# A minibinder against Phaeodactylibacter luteus dihydrofolate reductase

A glutamate projected from a short acidic helix in the middle of this site on dihydrofolate reductase from Phaeodactylibacter luteus. Around it lay a hydrophobic cleft and a loop rich in prolines and aromatic residues.

Target sequence: MKNRDQRYKGNMMLVSCTASKNRQQPMVKLFIAATLDGYIARKDGSIDWLEELPNPSGNDHGYNHFYNSIQGLIMGRQTYEDVAAFDMPWPYAGKPTYVFSRSKMAPFSTPDTSQGGSVSRAWLSSLPEKVRSGLWLVGGGELIGAFLQEKLVDEITLCLFPRLLGEGRPLFKGVYPECVLRRKAVEPFDSGLVNITYDII

Starting binder, 85 residues: MDFSLIKVFADKSLSPSDKEKILREIVPFLDPDYRYRLYFRGSPDRWPVMAFAEIDGQEVFTARLVVRKIPGSDDFEVNRVPPFF

Here is the predicted structure of the unmutated complex.
Amino acid sequence: MKNRDQRYKGNMMLVSCTASKNRQQPMVKLFIAATLDGYIARKDGSIDWLEELPNPSGNDHGYNHFYNSIQGLIMGRQTYEDVAAFDMPWPYAGKPTYVFSRSKMAPFSTPDTSQGGSVSRAWLSSLPEKVRSGLWLVGGGELIGAFLQEKLVDEITLCLFPRLLGEGRPLFKGVYPECVLRRKAVEPFDSGLVNITYDII
Amino acid sequence: MDFSLIKVFADKSLSPSDKEKILREIVPFLDPDYRYRLYFRGSPDRWPVMAFAEIDGQEVFTARLVVRKIPGSDDFEVNRVPPFF
């Protein structure tokens, strides 16, 4: 239902179509770094290998463009705790962050942060229209798997590192239906990192 | 860029000479129109650094950098890394 080619079919349809240009459907984007062999972190959660990538041009690897395209964040409890443990301000202030946990969490100390509801289209559709128009699914692997199982992921950008980690926390974890991807973009960088963007059909 | 526009928050002291050398290497990654806050995590031989610009009264995360002392030298290099946590 992304197509606008049949929006006017008589007088009553004309009035309806001219009143709305915005899609109200949620848009969930996975934007995540992984090694060539499919890991997002070491077994202990470390991502030290990200810091070892030489970057001669100083490229941001598409981060600012991506971040400007989203209006809110979705992350698992462990991912939230890892970011919140840095001795720095919350990096995502100004955009709501929804933290997913099986248990009720204590009130958050970080700005614009709240606990997410169920992993469901109903919960996503309950969010403010601006916010649900662009949601960054940050991770980790369990939450990614849960969103895939419920068919809630619309776009994947894999920031593919030129590294074999050998073992670690997998990018894709759990059970979810087989899905077909359509390649949207490929952007190589002189660091050796390649961003590959797919739509999920 | 005037270094007085940059505040450094580090868990270990930096000598004035080292701080000046490091800031000269970081400045190319910063927008000269803004004030910055740089958060160093501390490490024996390298520092992850998180850069926040002050935009419209708010701190906005703009870059993740790694500062490393060049082996066998008194100088430093700075690498911009993908900003994942």

That glutamate, target E51, formed salt bridges with R46 and R64 of the starting binder. The binder's sheet covered the target's F86–P91 loop, its fifth strand ran along target L53–D60, and its C-terminal tail reached into the cleft.

All structures and outcomes here were computed predictions, and none was measured at the bench. Each mutant was compared with the parent sequence, meaning the best design up to that point.

## The cleft and the acidic helix

P82→L, in the binder's tail, was predicted to stabilize the complex. The proline had rested against target L53, H61 and F161. Leucine kept H61 and F161 and exchanged L53 for C159, suggesting that a longer aliphatic side chain reached the strands lining the cleft more effectively. Elsewhere, binder R46 added a salt bridge to target E52. L82 became part of the parent sequence.

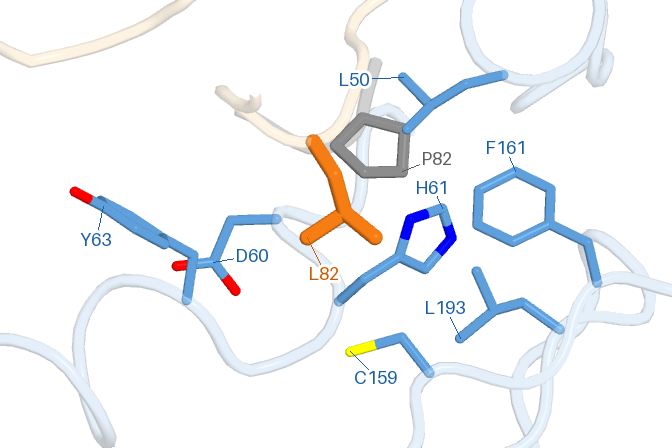
P82→L, with the old side chain in gray, the new one in orange, and target residues including H61, C159 and F161 in blue. Each close-up shows one of several predicted models, with close polar atoms joined by dashes; a bond that most other predictions lack is treated as absent in the text.

R46→H on strand 3 and V66→R on strand 4 were together predicted to be tolerated, with little change in rank. Histidine replaced the salt bridges to target E51 and E52 with a hydrogen bond to E51. The new arginine lay against E51, as valine had, and also hydrogen-bonded to its backbone. Gain and loss may have balanced, and neither substitution was kept.

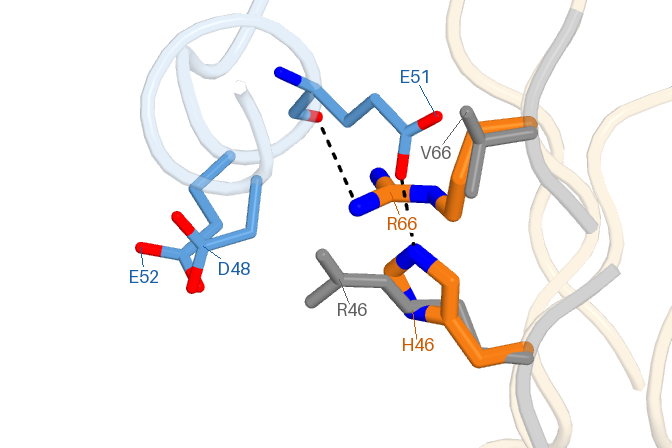
R46→H and V66→R beside target D48, E51 and E52.

## The binder's fourth and fifth strands

F61→G, on strand 4, was predicted to be severely damaging and was discarded. The phenylalanine had leaned on target P91, a favorable pairing of aromatic and proline rings. With glycine, the binder could not be placed reliably on the target. Removing the side chain probably cost that packing and may also have loosened the sheet, since glycine favors strands poorly.

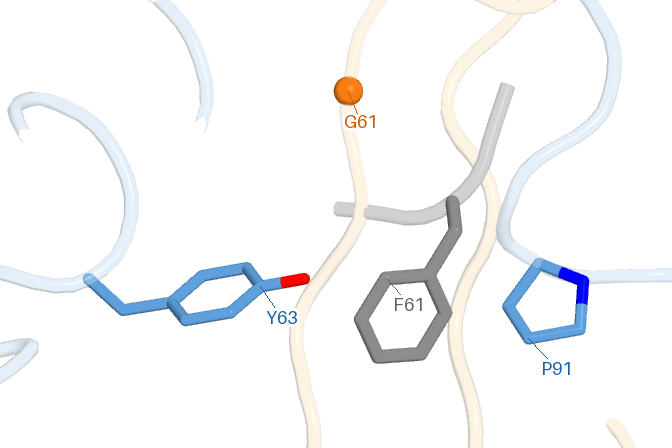
F61→G laid onto the pose of the parent sequence, near target Y63 and P91.

The mutant combining F29→L in helix 1 with R64→T on strand 4 ranked worse and was dropped. Position 29 only grazed target G58 with either side chain. Threonine, short and uncharged, lost the salt bridge to target E51 and found no steady partner, while binder F84 slipped from target F31, I32 and A33 toward I47. The missing charge was a plausible cause, although neither substitution was tested alone.

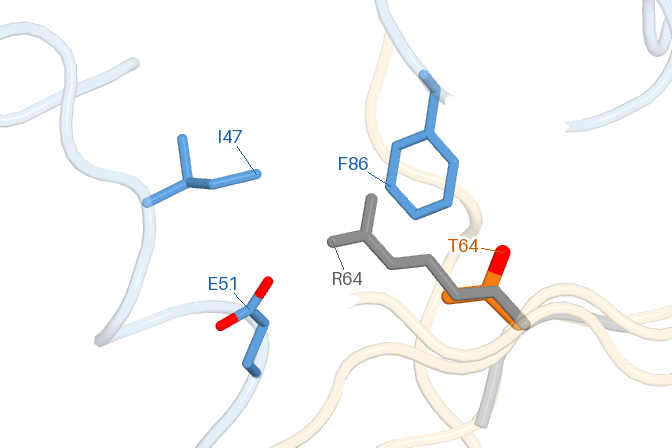
R64→T with target I47, E51 and F86.

R64→P together with R80→I, on strand 5, was predicted to destabilize the complex greatly. In the parent sequence, R64 paired with target E51, while R80 hydrogen-bonded to target N55 and G58 and lay against D60. The mutant gave no trustworthy binding arrangement and was not retained. Proline lacks a backbone NH and may have disrupted strand 4, but the loss of either arginine could also have contributed.

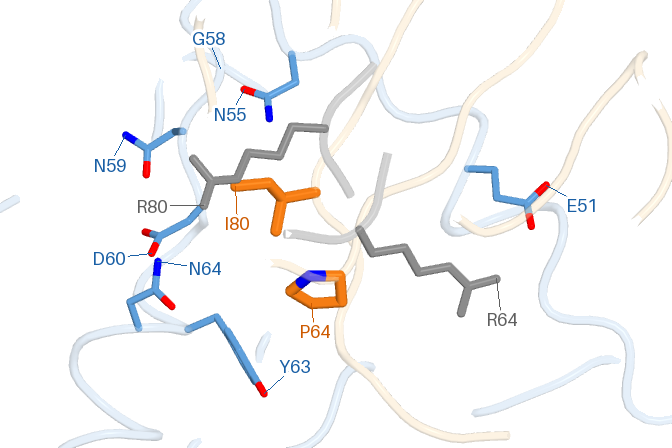
R64→P and R80→I near target E51, N55, G58 and D60.

On its own, R80→Y ranked worse, so arginine stayed. Tyrosine preserved the hydrogen bond from its backbone to target N55 and lay along G58, N59 and D60, but lost the hydrogen bond to the G58 backbone. Neighboring binder N79 also lost its bonds to the backbone of target E51 and L53. This edge of the interface seemed to depend more on hydrogen-bond geometry than on added bulk.

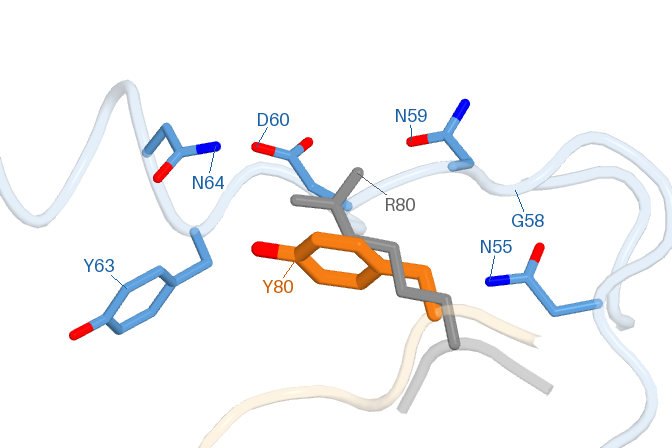
R80→Y alongside target N55, G58, N59 and D60.

## The sheet face and the tail

M50→F, on strand 3, was predicted to be tolerated but brought no clear gain and was not adopted. Both side chains sat against target F86 and M88, and in the mutant binder F84 also touched target W136. This nonpolar patch apparently accepted a flexible thioether and an aromatic ring about equally well.

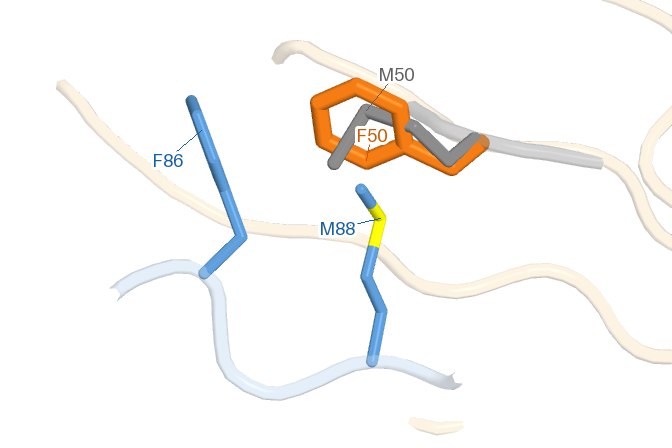
M50→F facing target F86 and M88.

With E59→Q, on strand 4, the ranking was essentially unchanged. Glutamate had only brushed target P89, whereas glutamine settled against it. A neutral amide should be easier than a carboxylate to place beside a nonpolar ring, but any such benefit was too small to show, and the parent sequence kept E59.

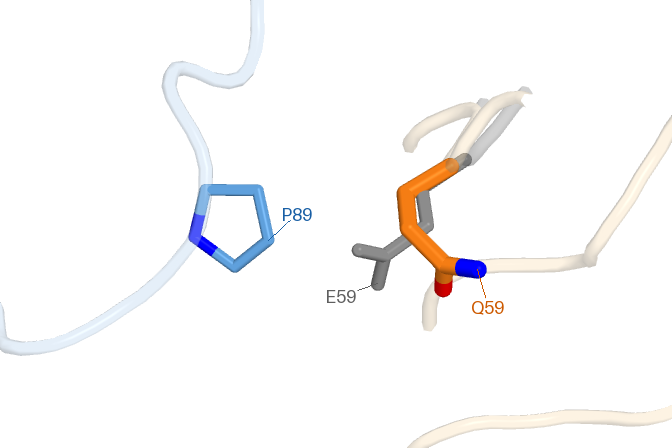
E59→Q next to target P89.

Pairing F52→Y on strand 3 with L82→A in the tail was predicted to be highly damaging. F52 had spanned target M88, P89 and P91, but tyrosine held only P89, adding a hydrogen bond to its backbone. Alanine kept target H61 and fell short of C159 and F161. Hydrophobic packing thus thinned in both regions, and the new polar bond evidently did not compensate. The two effects could not be separated, and both substitutions were dropped.

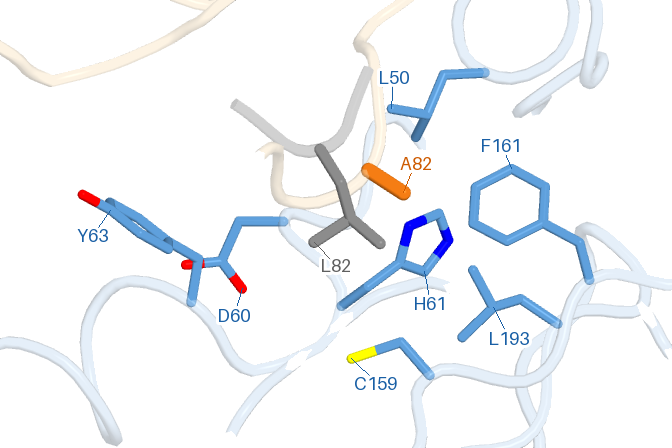
L82→A among target H61, C159 and F161.

The mutant carrying R46→H and F52→I ranked worse and was set aside. Histidine gave up the salt bridges to target E51 and E52, and isoleucine retained target P89 while losing M88 and P91. Because R46→H had been tolerated earlier, the loss of the broad ring at position 52 was a reasonable suspect. However, the earlier mutant also carried V66→R, which may have masked a cost.

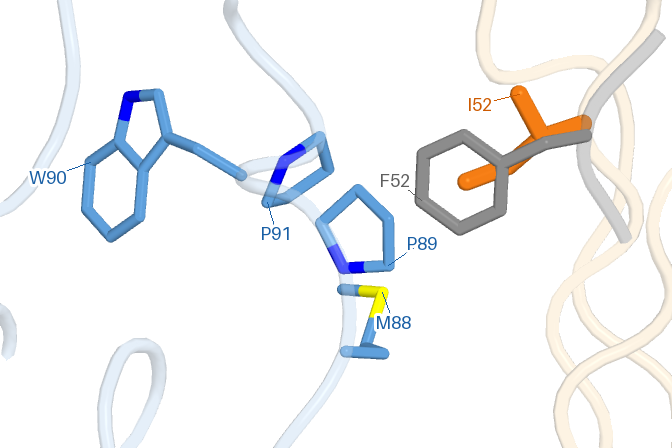
F52→I against target M88, P89, W90 and P91.

Y39→K on strand 2, combined with F84→I in the tail, was predicted to destabilize the complex strongly. Lysine still lay against target M88 and P89, though it brought a charge to a nonpolar surface. Isoleucine kept target F31 and L50, lost I32 and A33, and gained W136. Binder F52 also parted from target P91, and binder L82 from target H61. The loss of either aromatic ring could have been responsible, and the parent sequence stood.

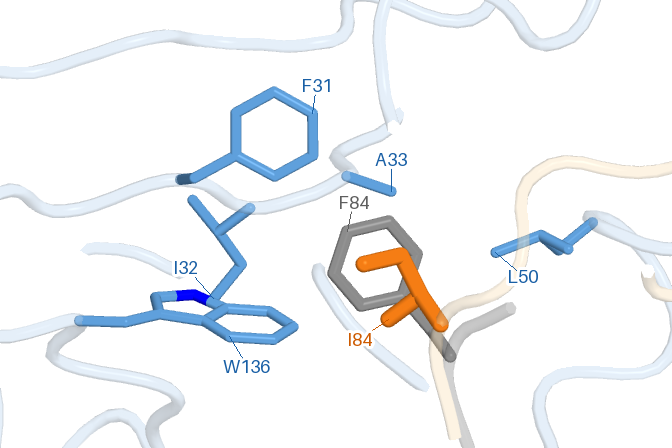
F84→I with target F31, I32, A33, L50 and W136.

R41→F on strand 2, made together with E59→Q, was predicted to be advantageous. Arginine had engaged target D87 through a salt bridge and a hydrogen bond to its backbone. Phenylalanine instead spread across target F86, D87 and M88, and glutamine again settled on target P89. Since E59→Q alone had made little difference to the same parent sequence, the gain probably came from F41 covering the loop's nonpolar side chains. Both substitutions were carried forward.

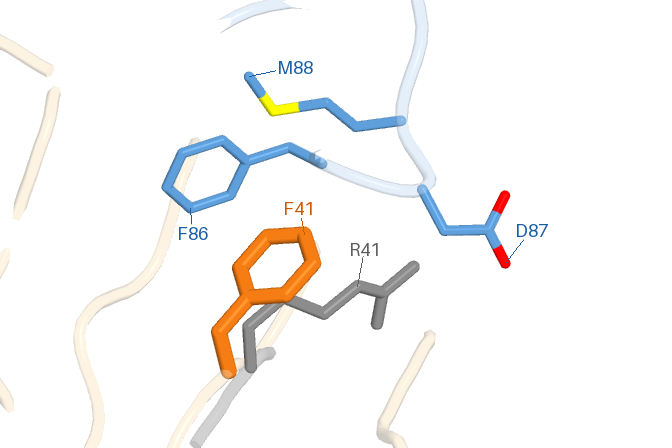
R41→F over target F86, D87 and M88.

## The last tail residues and the surroundings of target E51

R46→M with F85→K, at the binder's C terminus, ranked worse than the updated parent sequence. Methionine could not form the salt bridge to target E51 and scarcely reached it. F85 had nestled among target V83, F86, M88 and P91, whereas lysine left that pocket and made only glancing contact with target I40, A41, I47 and D82. Either loss might have explained the result, and neither substitution was kept.

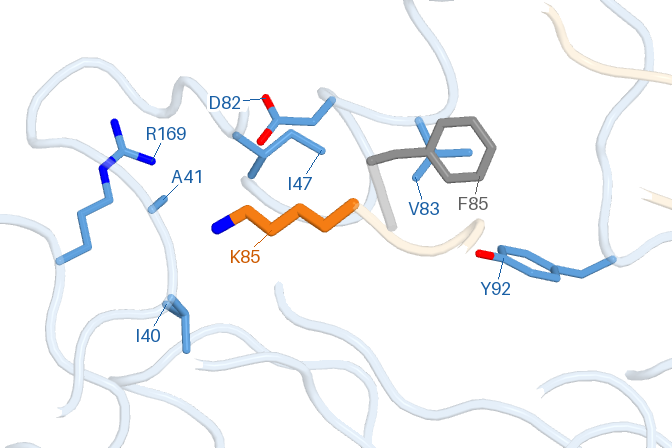
F85→K near target I40, A41, I47, D82 and V83.

The combination of F61→I and F85→M was predicted to be damaging and was not taken further. Isoleucine still met target P91, and methionine still met target V83, F86, M88 and P91, so the contacts did not explain the decline. Flat, rigid rings may simply have fitted these surfaces more closely.

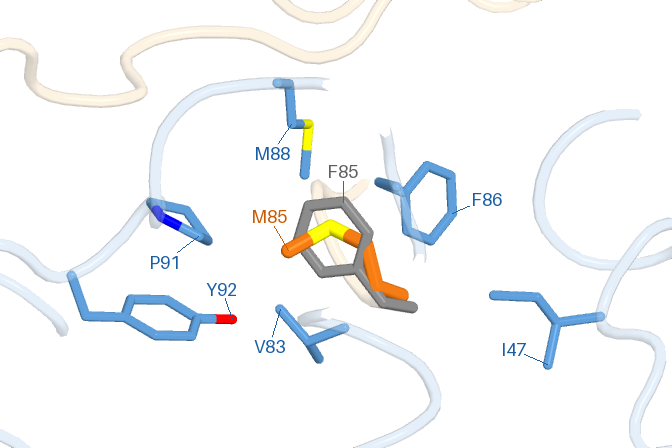
F85→M amid target V83, F86, M88 and P91.

P48→V on strand 3 and R64→K on strand 4 were jointly predicted to stabilize the complex. Lysine preserved the salt bridge to target E51 and also packed against that residue. Valine, like proline, hardly touched E51, but it suits a strand better and may have steadied the sheet. The benefit could not be assigned to one substitution, and both entered the parent sequence.

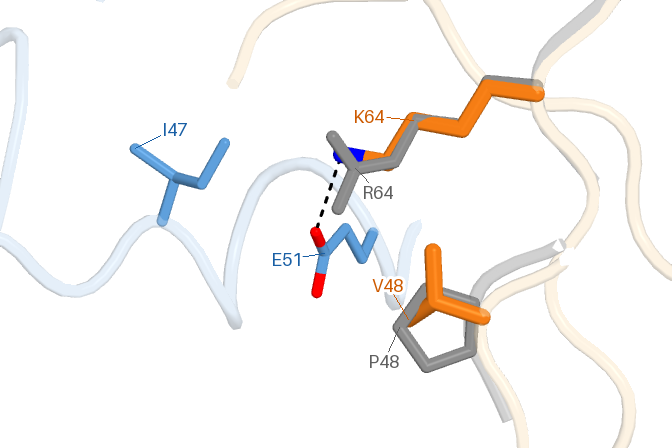
P48→V and R64→K beside target I47 and E51.

Two tail substitutions, P83→G and F85→K, together ranked worse and were rejected. Glycine kept little of the proline's contact with target Y63. Lysine formed a salt bridge with target D82 but abandoned the hydrophobic pocket. The rest of the tail shifted too: binder L82 left target H61, and binder F84 moved from target F31 and I32 toward V83 and M88. The new ion pair apparently could not offset the disturbed packing.

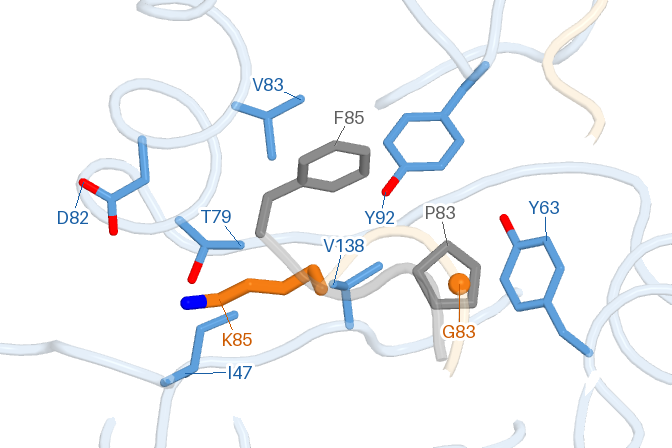
P83→G and F85→K with target Y63, D82, V83 and Y92.

D74→G in a binder loop, together with F84→I, was predicted to be tolerated, ranking about level with the parent sequence. Position 74 had no stable contact with the target in either form. Isoleucine kept target A33 and L50 but lost F31, I32 and W136, while binder L82 gained target L50 and binder F85 gained target Y92, perhaps in compensation. This cast suspicion on Y39→K in the earlier F84→I mutant, although the parent sequences differed. Neither substitution was adopted.

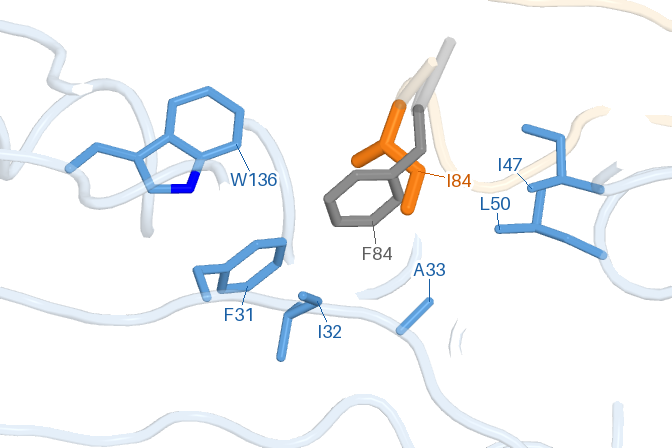
F84→I surrounded by target F31, I32, A33, I47, L50 and W136.

## The whole interface

The best design carried R41→F, P48→V, E59→Q, R64→K and P82→L. It ranked far better than the starting binder, and its interface was predicted with confidence.

Final sequence: MDFSLIKVFADKSLSPSDKEKILREIVPFLDPDYRYRLYFFGSPDRWVVMAFAEIDGQQVFTAKLVVRKIPGSDDFEVNRVLPFF

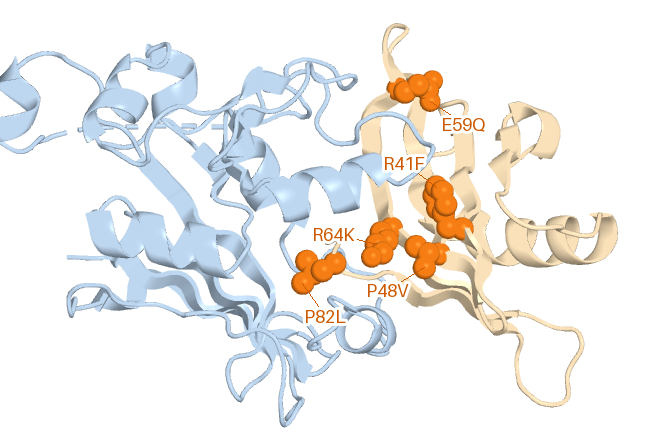
The final complex, with the target in pale blue, the binder in pale orange, and side chains that differ from the start as orange spheres.

The predictions favored a broad, largely aromatic surface over the target's F86–P91 loop, supplied by binder Y39, F41, F52, F61 and F85. Position 50 accepted methionine or phenylalanine, and position 59 glutamate or glutamine. In the cleft, they favored leucine at binder position 82, long enough to reach target C159 and F161, and a hydrophobic residue at 84, where a ring was not always required.

Along the polar edge, the favored designs placed a positive side chain at binder position 64 against target E51, supported by binder R46, and kept binder N79 and R80 hydrogen-bonded to the target loop around N55.

The predictions argued against glycine at 61, tyrosine at 80, and combinations that removed the charge at 64, shortened L82, or replaced the residues at 39, 52, 61 or 85. Much of that evidence came from paired substitutions, but it consistently favored keeping nonpolar packing on this target over trading it for a new hydrogen bond or salt bridge.